# Design review: a nanobody against Arabidopsis CENTRORADIALIS-like protein

The binder covers a surface of the *Arabidopsis thaliana* CENTRORADIALIS-like protein made of a helix and neighbouring loops, rich in charged and polar side chains. It is a nanobody (VHH) of 113 residues, numbered sequentially along the chain rather than by an antibody scheme. Every structure and binding outcome here is computed, and none is measured.

Target sequence: MARISSDPLMVGRVIGDVVDNCLQAVKMTVTYNSDKQVYNGHELFPSVVTYKPKVEVHGGDMRSFFTLVMTDPDVPGPSDPYLREHLHWIVTDIPGTTDVSFGKEIIGYEMPRPNIGIHRFVYLLFKQTRRGSVVSVPSYRDQFNTREFAHENDLGLPVAAVFFNCQRETAARRR

Starting binder: QVQLVESGGGLVQPGRSLRLSCAASGYTLSKAYTAWYRQAPGKQRELVASISRKGKTKYADSVKGRFTISRDNGKNTVYLQMNSLKPEDTAVYYCNVNGYNYWGQGTQVTVSS

In silico complex, binder last:
Amino acid sequence: MARISSDPLMVGRVIGDVVDNCLQAVKMTVTYNSDKQVYNGHELFPSVVTYKPKVEVHGGDMRSFFTLVMTDPDVPGPSDPYLREHLHWIVTDIPGTTDVSFGKEIIGYEMPRPNIGIHRFVYLLFKQTRRGSVVSVPSYRDQFNTREFAHENDLGLPVAAVFFNCQRETAARRR
Amino acid sequence: QVQLVESGGGLVQPGRSLRLSCAASGYTLSKAYTAWYRQAPGKQRELVASISRKGKTKYADSVKGRFTISRDNGKNTVYLQMNSLKPEDTAVYYCNVNGYNYWGQGTQVTVSS
């Protein structure tokens, strides 16, 4: 379908594998090391993504609060991801027009360490119903389910999303 | 090996009820997020109802108040009770469990006089 072929979240199967859709109602930018902005489908080395990035929310207002989720749907590898998903980061209560540093970190940033194939690392932004409304938090990172997390916390569909590709650094550098 | 078997579809008149079943083998549904999707000819697949591991349910606006999702952990089965069926509910209904890699063949529901 023509609409599907033009959306990088559809082409990259983030819509489908992780969430049912994205409203794209808010602009989110993710920047590593002050100068490496994440663009859909582009590859970043593990060494670039070692430390948490700046994540800016360009939209909403100071009365709106957002939840950030970072997840890997391609575990243990993309051809047979039977452990989907691996949770990498959750920050809640991010005020609109601010950035992730103003939120509450619920699950700490875990650097990507893909070993088998090229993995997608997906950032998702959800609008909360109110400050403090995210109360059902995961106790583990493996077999995380983004849809269920959003369902349990009444987060609805994501309002922004972006993903990058990443593989084991020695394999990436051989190309 | 995870297997999902949907059943309970059929041809019914408007206003009637059907109960769909999704029976799982090789996977425990009490530890799974389970959802019913439907796809009508020429339309995109849409979420109809979902039930979390903790039992929280959610529904599409188009079916809220008419459909009920439930889970019987003893039978490892998830149900969709569909009441007050309308022609607009005509679709193939699919069950999906954690991870979106596995879909059954679905069960056809046709609501027509």

At the start, the binder's CDR2 lies against target helix residues Glu148, His151 and Glu152, and reaches Ser136 and Asp154. Its CDR1 residue Tyr33 rests on the same helix, while framework Tyr37 hydrogen-bonds to target Asp20. Substitutions always refer to the binder, and each candidate is built on and compared with the baseline, the best design so far.

## 1. p.Arg53Tyr and p.Asn98Thr

Versus the baseline, the variant with p.Arg53Tyr and p.Asn98Thr is probably a much weaker binder. Arg53 in CDR2 forms a salt bridge with target Glu148, and Asn98 in CDR3 hydrogen-bonds to target Asn145. The variant has no reliable docked structure. Losing the charge pair is a plausible cause, but neither substitution is isolated.

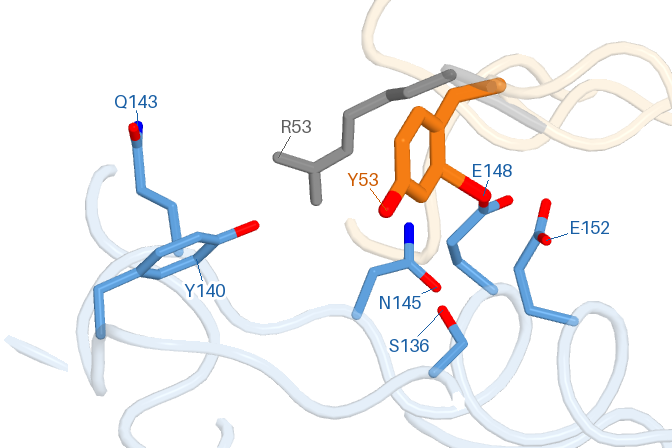
p.Arg53Tyr near target Gln143, Asn145 and Glu148, with the old side chain gray, the new one orange and target residues blue. These views use one predicted model apiece and draw its polar contacts as dashes; the text follows the consensus of the predictions, so the two can differ.

## 2. p.Ser52Tyr, p.Lys54Arg, p.Thr57Leu and p.Tyr100Phe

When p.Ser52Tyr, p.Lys54Arg, p.Thr57Leu and p.Tyr100Phe are modelled together, the complex is strongly destabilized, and its arrangement becomes uncertain. In the baseline, Ser52 sits against target Glu148 and hydrogen-bonds to Glu152, while Lys54 bonds to target Ser136. Thr57 and Tyr100 make little or no contact. A tyrosine ring may be too large for the space at 52.

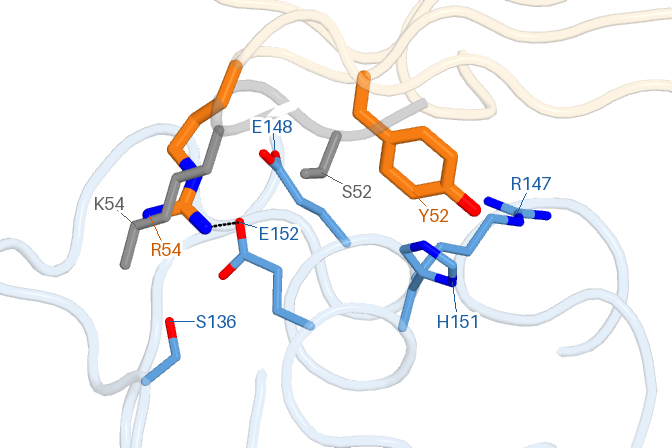
p.Ser52Tyr and p.Lys54Arg beside target Ser136, Glu148, His151 and Glu152.

## 3. p.Gly99Ser and p.Tyr100Asp

With p.Gly99Ser and p.Tyr100Asp, predicted affinity rises. Gly99 in CDR3 only grazes target Arg84, whereas Ser99 hydrogen-bonds to target Asn145 and lies against Arg147. Position 100 has no lasting contact in either form. The small polar serine is therefore the likelier contributor, though it is not tested alone. Both substitutions enter the baseline.

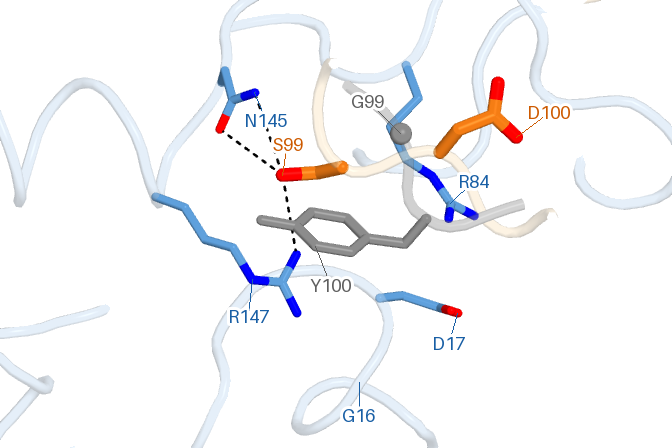
p.Gly99Ser and p.Tyr100Asp with target Arg84, Asn145 and Arg147.

## 4. p.Lys56Asn and p.Ser99Tyr

The candidate carrying p.Lys56Asn and p.Ser99Tyr is predicted to be strongly destabilizing for binding. Lys56 in CDR2 lies along target His151 and Glu152 and forms a salt bridge with Asp154, which a short, neutral asparagine cannot reproduce. Tyrosine also puts a large ring where Ser99 meets target Asn145. No dependable complex emerges, and either change could be responsible.

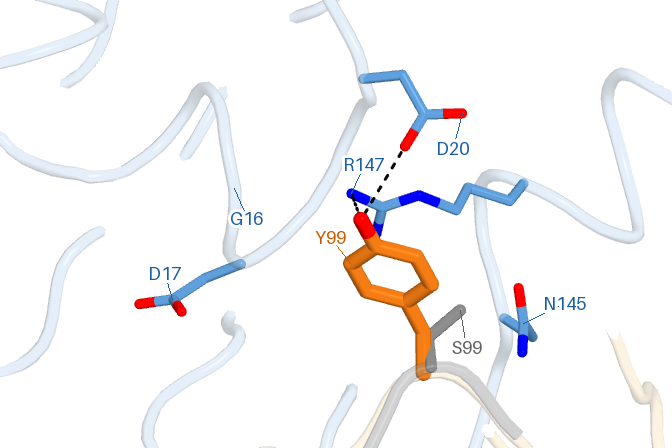
p.Ser99Tyr among target Asp17, Asp20, Asn145 and Arg147.

## 5. p.Tyr102Trp

For p.Tyr102Trp, predicted affinity stays about level with the baseline. Neither aromatic side chain at this CDR3 position keeps a steady contact with the target, so the larger ring appears to have nothing to act on. The baseline retains Tyr102.

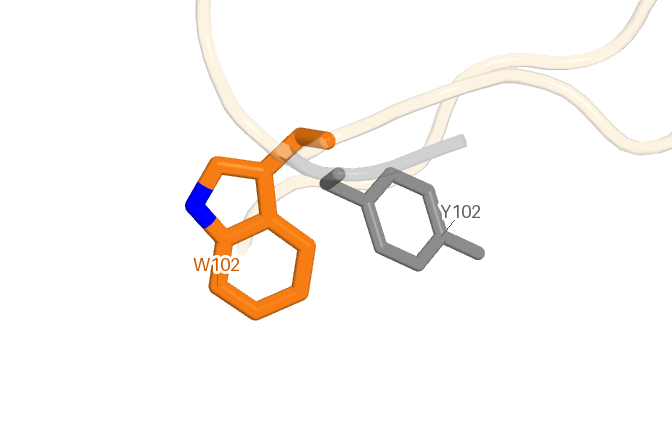
p.Tyr102Trp, with no target residue close enough to be drawn.

## 6. p.Ser52Ala and p.Asn98Met

Introducing p.Ser52Ala and p.Asn98Met is expected to lower binding sharply, leaving no trustworthy placement on the target. Alanine removes the hydroxyl available for bonding to target Glu152. Methionine replaces Asn98, which now only brushes target Asn145. Both changes put nonpolar groups next to polar partners, which may explain the loss.

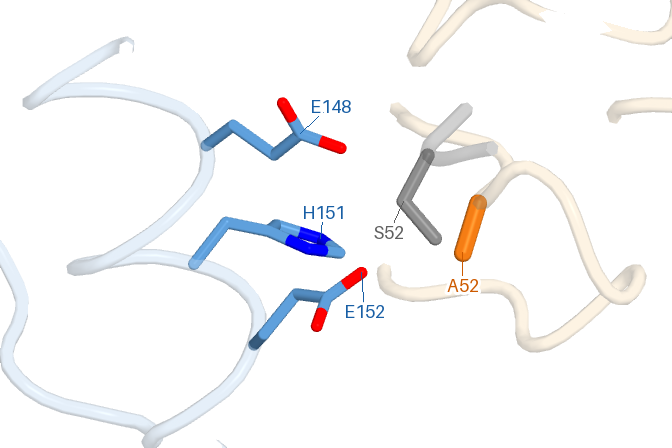
p.Ser52Ala facing target Glu148, His151 and Glu152.

## 7. p.Arg53Phe and p.Thr57Asn

The variant with p.Arg53Phe and p.Thr57Asn is probably far weaker than the baseline, and cannot be docked with confidence. Phenylalanine has no charge to pair with target Glu148, while the original Thr57 scarcely reaches target His151. As in candidate 1, suspicion falls on the loss of Arg53.

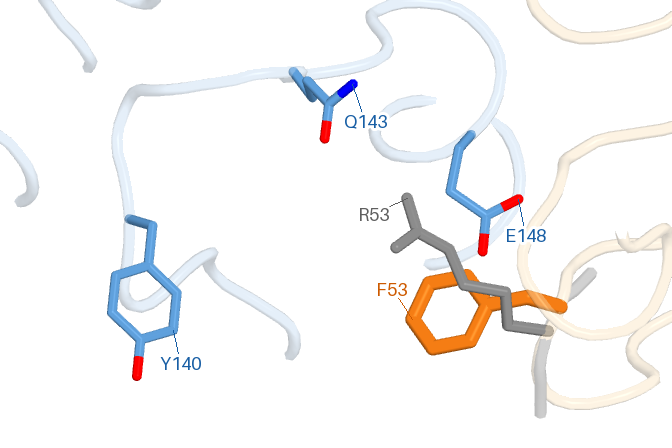
p.Arg53Phe near target Tyr140, Gln143 and Glu148.

## 8. p.Asn101Pro

When p.Asn101Pro is modelled, the complex is stabilized. Asn101 hydrogen-bonds to target Arg84, whereas proline makes only a glancing contact with it, so the contacts do not explain the gain. Proline restricts the backbone and may hold CDR3 in a useful shape. Pro101 is carried forward.

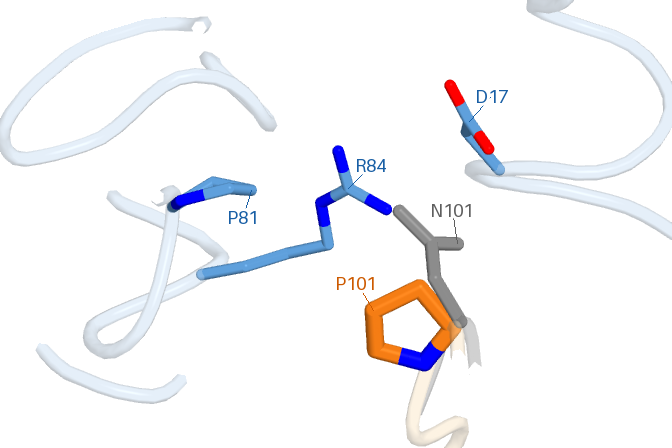
p.Asn101Pro beside target Asp17, Pro81 and Arg84.

## 9. p.Lys58Asn and p.Pro101Asn

With p.Lys58Asn and p.Pro101Asn, predicted affinity falls. Position 58 trades a salt bridge with target Asp154 for a hydrogen bond to His151, and the binder's Lys56 loses its backbone bond to that histidine. The restored Asn101 merely skims target Asp17 and Arg84. Undoing the proline could account for the decline, so this says little about a need for charge at 58.

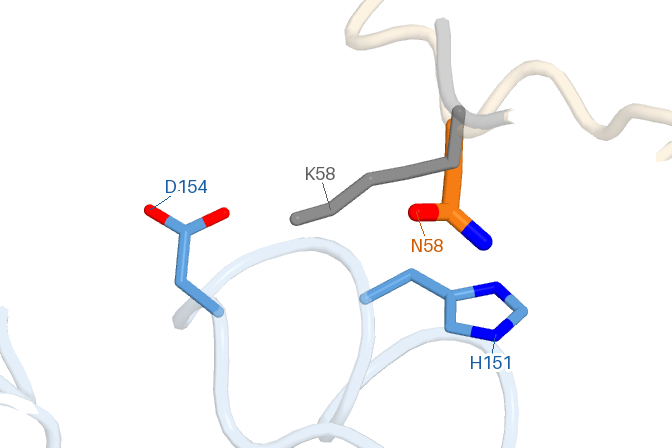
p.Lys58Asn next to target His151 and Asp154.

## 10. p.Ser52Thr, p.Thr57Ile, p.Asp100Tyr and p.Tyr102Trp

The combination of p.Ser52Thr, p.Thr57Ile, p.Asp100Tyr and p.Tyr102Trp is predicted to be stabilizing for binding. Thr52 keeps the hydrogen bond to target Glu152 and adds packing on His151, which position 57 still hardly touches.

Positions 100 and 102, previously out of contact, now engage a target loop. Tyr100 lies against Tyr82 and Arg84 and hydrogen-bonds to the Tyr82 backbone, while Trp102 covers Asp80, Pro81 and Tyr82. Tryptophan makes no difference in candidate 5, so its value may depend on neighbours such as Pro101 and Tyr100.

Elsewhere, the binder's Tyr33 and Asn98 gain contacts with target Asn145, and Arg53 bonds to the target Gln143 backbone. Binder residues Tyr33, Ser50 and Lys56 lose interactions with His151. All four substitutions join the baseline, with their individual shares unresolved.

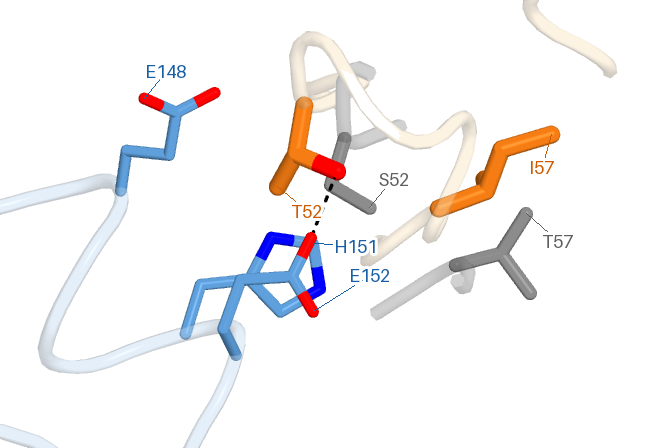
p.Ser52Thr and p.Thr57Ile against target Glu148, His151 and Glu152.

## 11. p.Arg53Lys

For p.Arg53Lys, predicted affinity is diminished versus the baseline. Lysine preserves the salt bridge with target Glu148 but loses the hydrogen bond to the Gln143 backbone, and the binder's Trp102 slips off target Asp80. Charge alone seems insufficient: arginine's broad guanidinium group can serve both partners at once.

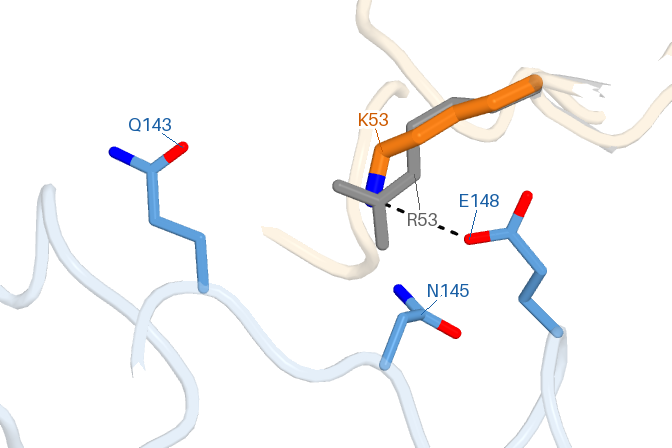
p.Arg53Lys with target Gln143, Asn145 and Glu148.

## 12. p.Ala32Gly and p.Lys58Leu

Introducing p.Ala32Gly and p.Lys58Leu is expected to raise binding. Position 32 in CDR1 stays clear of the target. In this baseline, Lys58 rests on target His151 without its earlier salt bridge, so replacing the charge may cost little. Leucine keeps that packing and gains a backbone hydrogen bond to His151. An indirect effect of glycine remains possible, and both substitutions are kept.

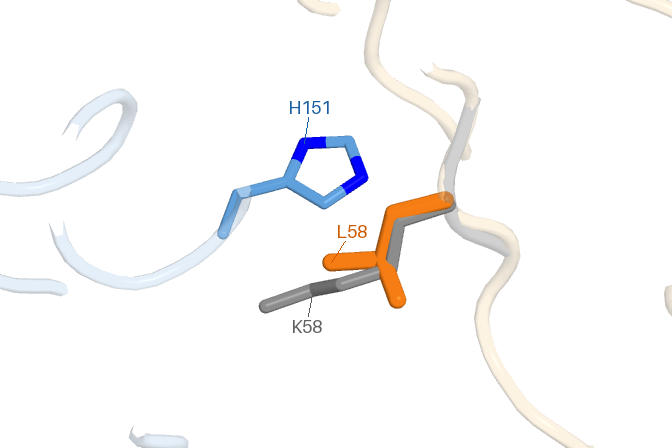
p.Lys58Leu against target His151.

## 13. p.Tyr33Leu and p.Arg53Leu

Versus the baseline, the variant with p.Tyr33Leu and p.Arg53Leu is probably much the weaker binder. Leu33 still touches target Asn145 and Arg147 but no longer Glu148. Leu53 retains only a backbone bond to Glu148, giving up the salt bridge, the packing and the link to target Gln143. The binder's Trp102 also leaves target Pro81. A new bond from Asn98 to target Asn145 apparently cannot offset the weakened hold on Glu148.

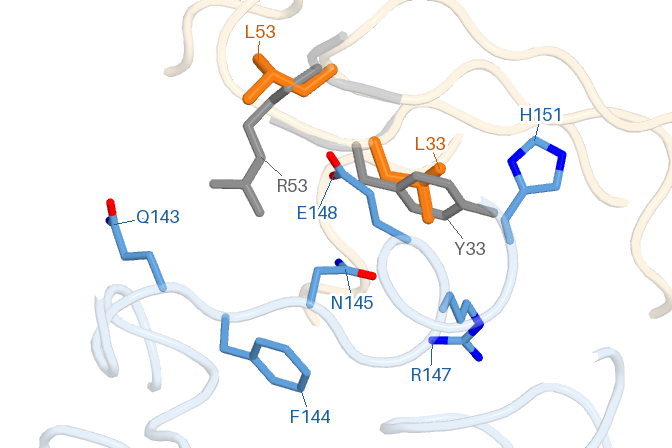
p.Tyr33Leu and p.Arg53Leu around target Gln143, Asn145, Arg147 and Glu148.

## 14. p.Tyr100Gly

When p.Tyr100Gly is modelled, the complex is destabilized. Glycine loses the tyrosine's contacts with target Tyr82 and Arg84, and Trp102 separates from target Pro81, although Asn98 gains a bond to target Asn145. This single substitution suggests that Tyr100, dispensable in candidate 3, matters once CDR3 lies on this loop.

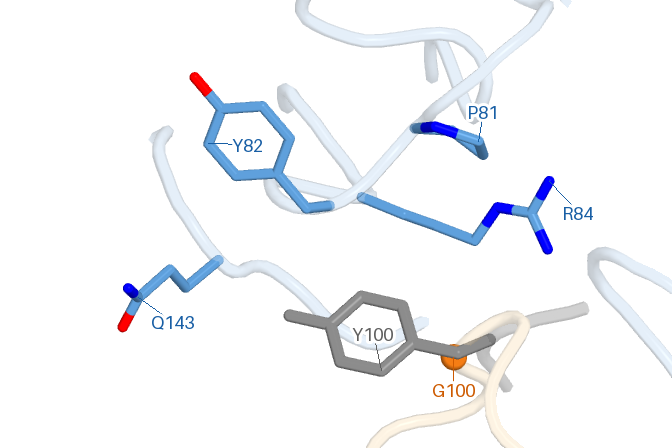
p.Tyr100Gly near target Pro81, Tyr82 and Arg84.

## 15. p.Tyr33Phe, p.Arg53Tyr, p.Ser99Tyr and p.Tyr100Arg

With p.Tyr33Phe, p.Arg53Tyr, p.Ser99Tyr and p.Tyr100Arg, predicted affinity falls steeply, and no credible binding mode remains. Tyr33 loses its hydroxyl, and the salt bridge to target Glu148 becomes impossible. A ring replaces Ser99, which now bonds to target Arg84, Asn145 and Arg147, and Arg100 brings positive charge to a site beside target Arg84. The causes cannot be separated.

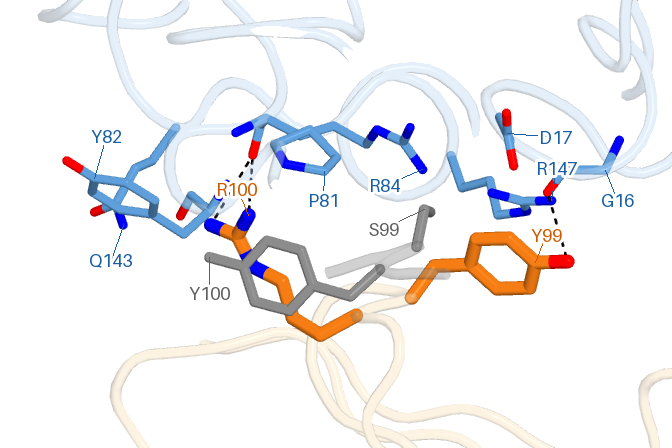
p.Ser99Tyr and p.Tyr100Arg among target Asp17, Tyr82, Arg84 and Arg147.

## 16. p.Thr52Ser and p.Trp102Tyr

Reverting two positions with p.Thr52Ser and p.Trp102Tyr is predicted to be destabilizing for binding. Ser52 still bonds to target Glu152 but loses His151. Tyr102 keeps target Tyr82 and hydrogen-bonds to Asp80, yet no longer packs on Asp80 or Pro81. Both smaller side chains cover less surface, which the new bond does not seem to repay.

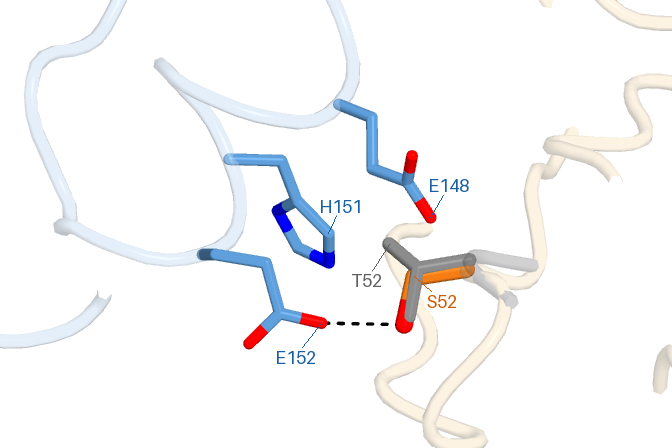
p.Thr52Ser beside target Glu148, His151 and Glu152.

## 17. p.Ile57Val and p.Ser99Arg

For p.Ile57Val and p.Ser99Arg, predicted affinity is greatly diminished. Val57 keeps the backbone bond that Ile57 makes to target His151, so position 99 is the likelier cause. Arginine exchanges the serine's bonds to target Arg84, Asn145 and Arg147 for one to the Tyr82 backbone. The binder's Tyr33 shifts from target Asn145 to His151, while Arg53 and Asn98 lose their bonds to target Gln143 and Asn145. A long cation probably fits poorly between the target's arginines.

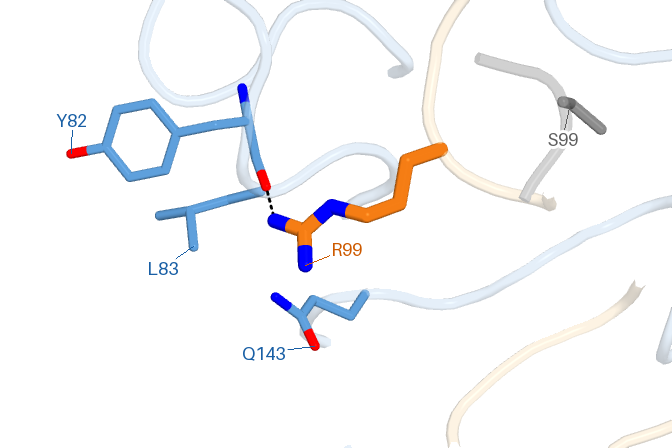
p.Ser99Arg with target Tyr82, Leu83 and Gln143, the old binder laid onto the new pose.

## 18. p.Ser50Met and p.Tyr100Phe

Introducing p.Ser50Met and p.Tyr100Phe is expected to lower binding. Met50 packs on target His151, which serine barely reaches, but binder residues Thr52 and Leu58 lose interactions with that histidine, and Lys56 loses its bond to the target Glu152 backbone. Phe100 keeps its packing on target Tyr82 and Arg84 without the hydrogen bond. Crowding at 50, the missing hydroxyl at 100, or both may be responsible.

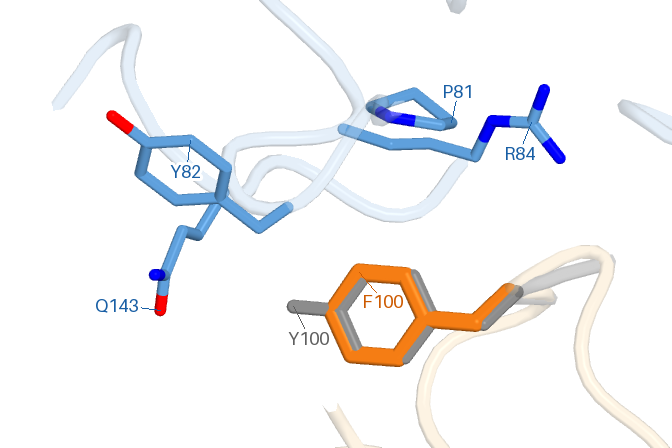
p.Tyr100Phe against target Pro81, Tyr82 and Arg84.

## The resulting design

Candidate 12 is the best overall, with a confidently modelled interface and much stronger predicted binding than the start. It carries p.Ala32Gly, p.Ser52Thr, p.Thr57Ile, p.Lys58Leu, p.Gly99Ser, p.Asn101Pro and p.Tyr102Trp, with position 100 back at its original tyrosine.

Final binder: QVQLVESGGGLVQPGRSLRLSCAASGYTLSKGYTAWYRQAPGKQRELVASITRKGKILYADSVKGRFTISRDNGKNTVYLQMNSLKPEDTAVYYCNVNSYPWWGQGTQVTVSS

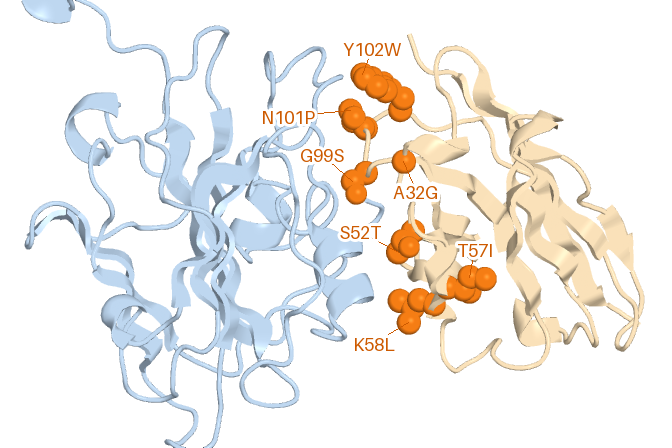
The whole final complex, with the target pale blue, the binder pale orange and side chains that differ from the start as orange spheres.

## What this target wants from a binder

Along the target helix, the predictions favor arginine at binder position 53, linking Glu148 to the Gln143 backbone, and a small hydroxyl-bearing residue at 52, preferably threonine, facing Glu152. The best model also keeps binder Tyr33 on Glu148, Lys56 paired with Asp154 and Leu58 on His151, though none is tested alone. Binder Tyr37, never varied, bonds to target Asp20 and Arg147.

In CDR3, the predictions favor a small polar serine at 99 beside target Asn145 and Arg147, with Asn98 retained next to it. Tyr100, Pro101 and Trp102 then supply rings that cover the target loop from Asp80 to Arg84.

They disfavor replacing Arg53, even with lysine, and stripping the side chain from position 100. Bulk at 50, 52 or 99 and loss of the hydroxyl at 52 also look unfavorable, although that evidence comes from combined substitutions.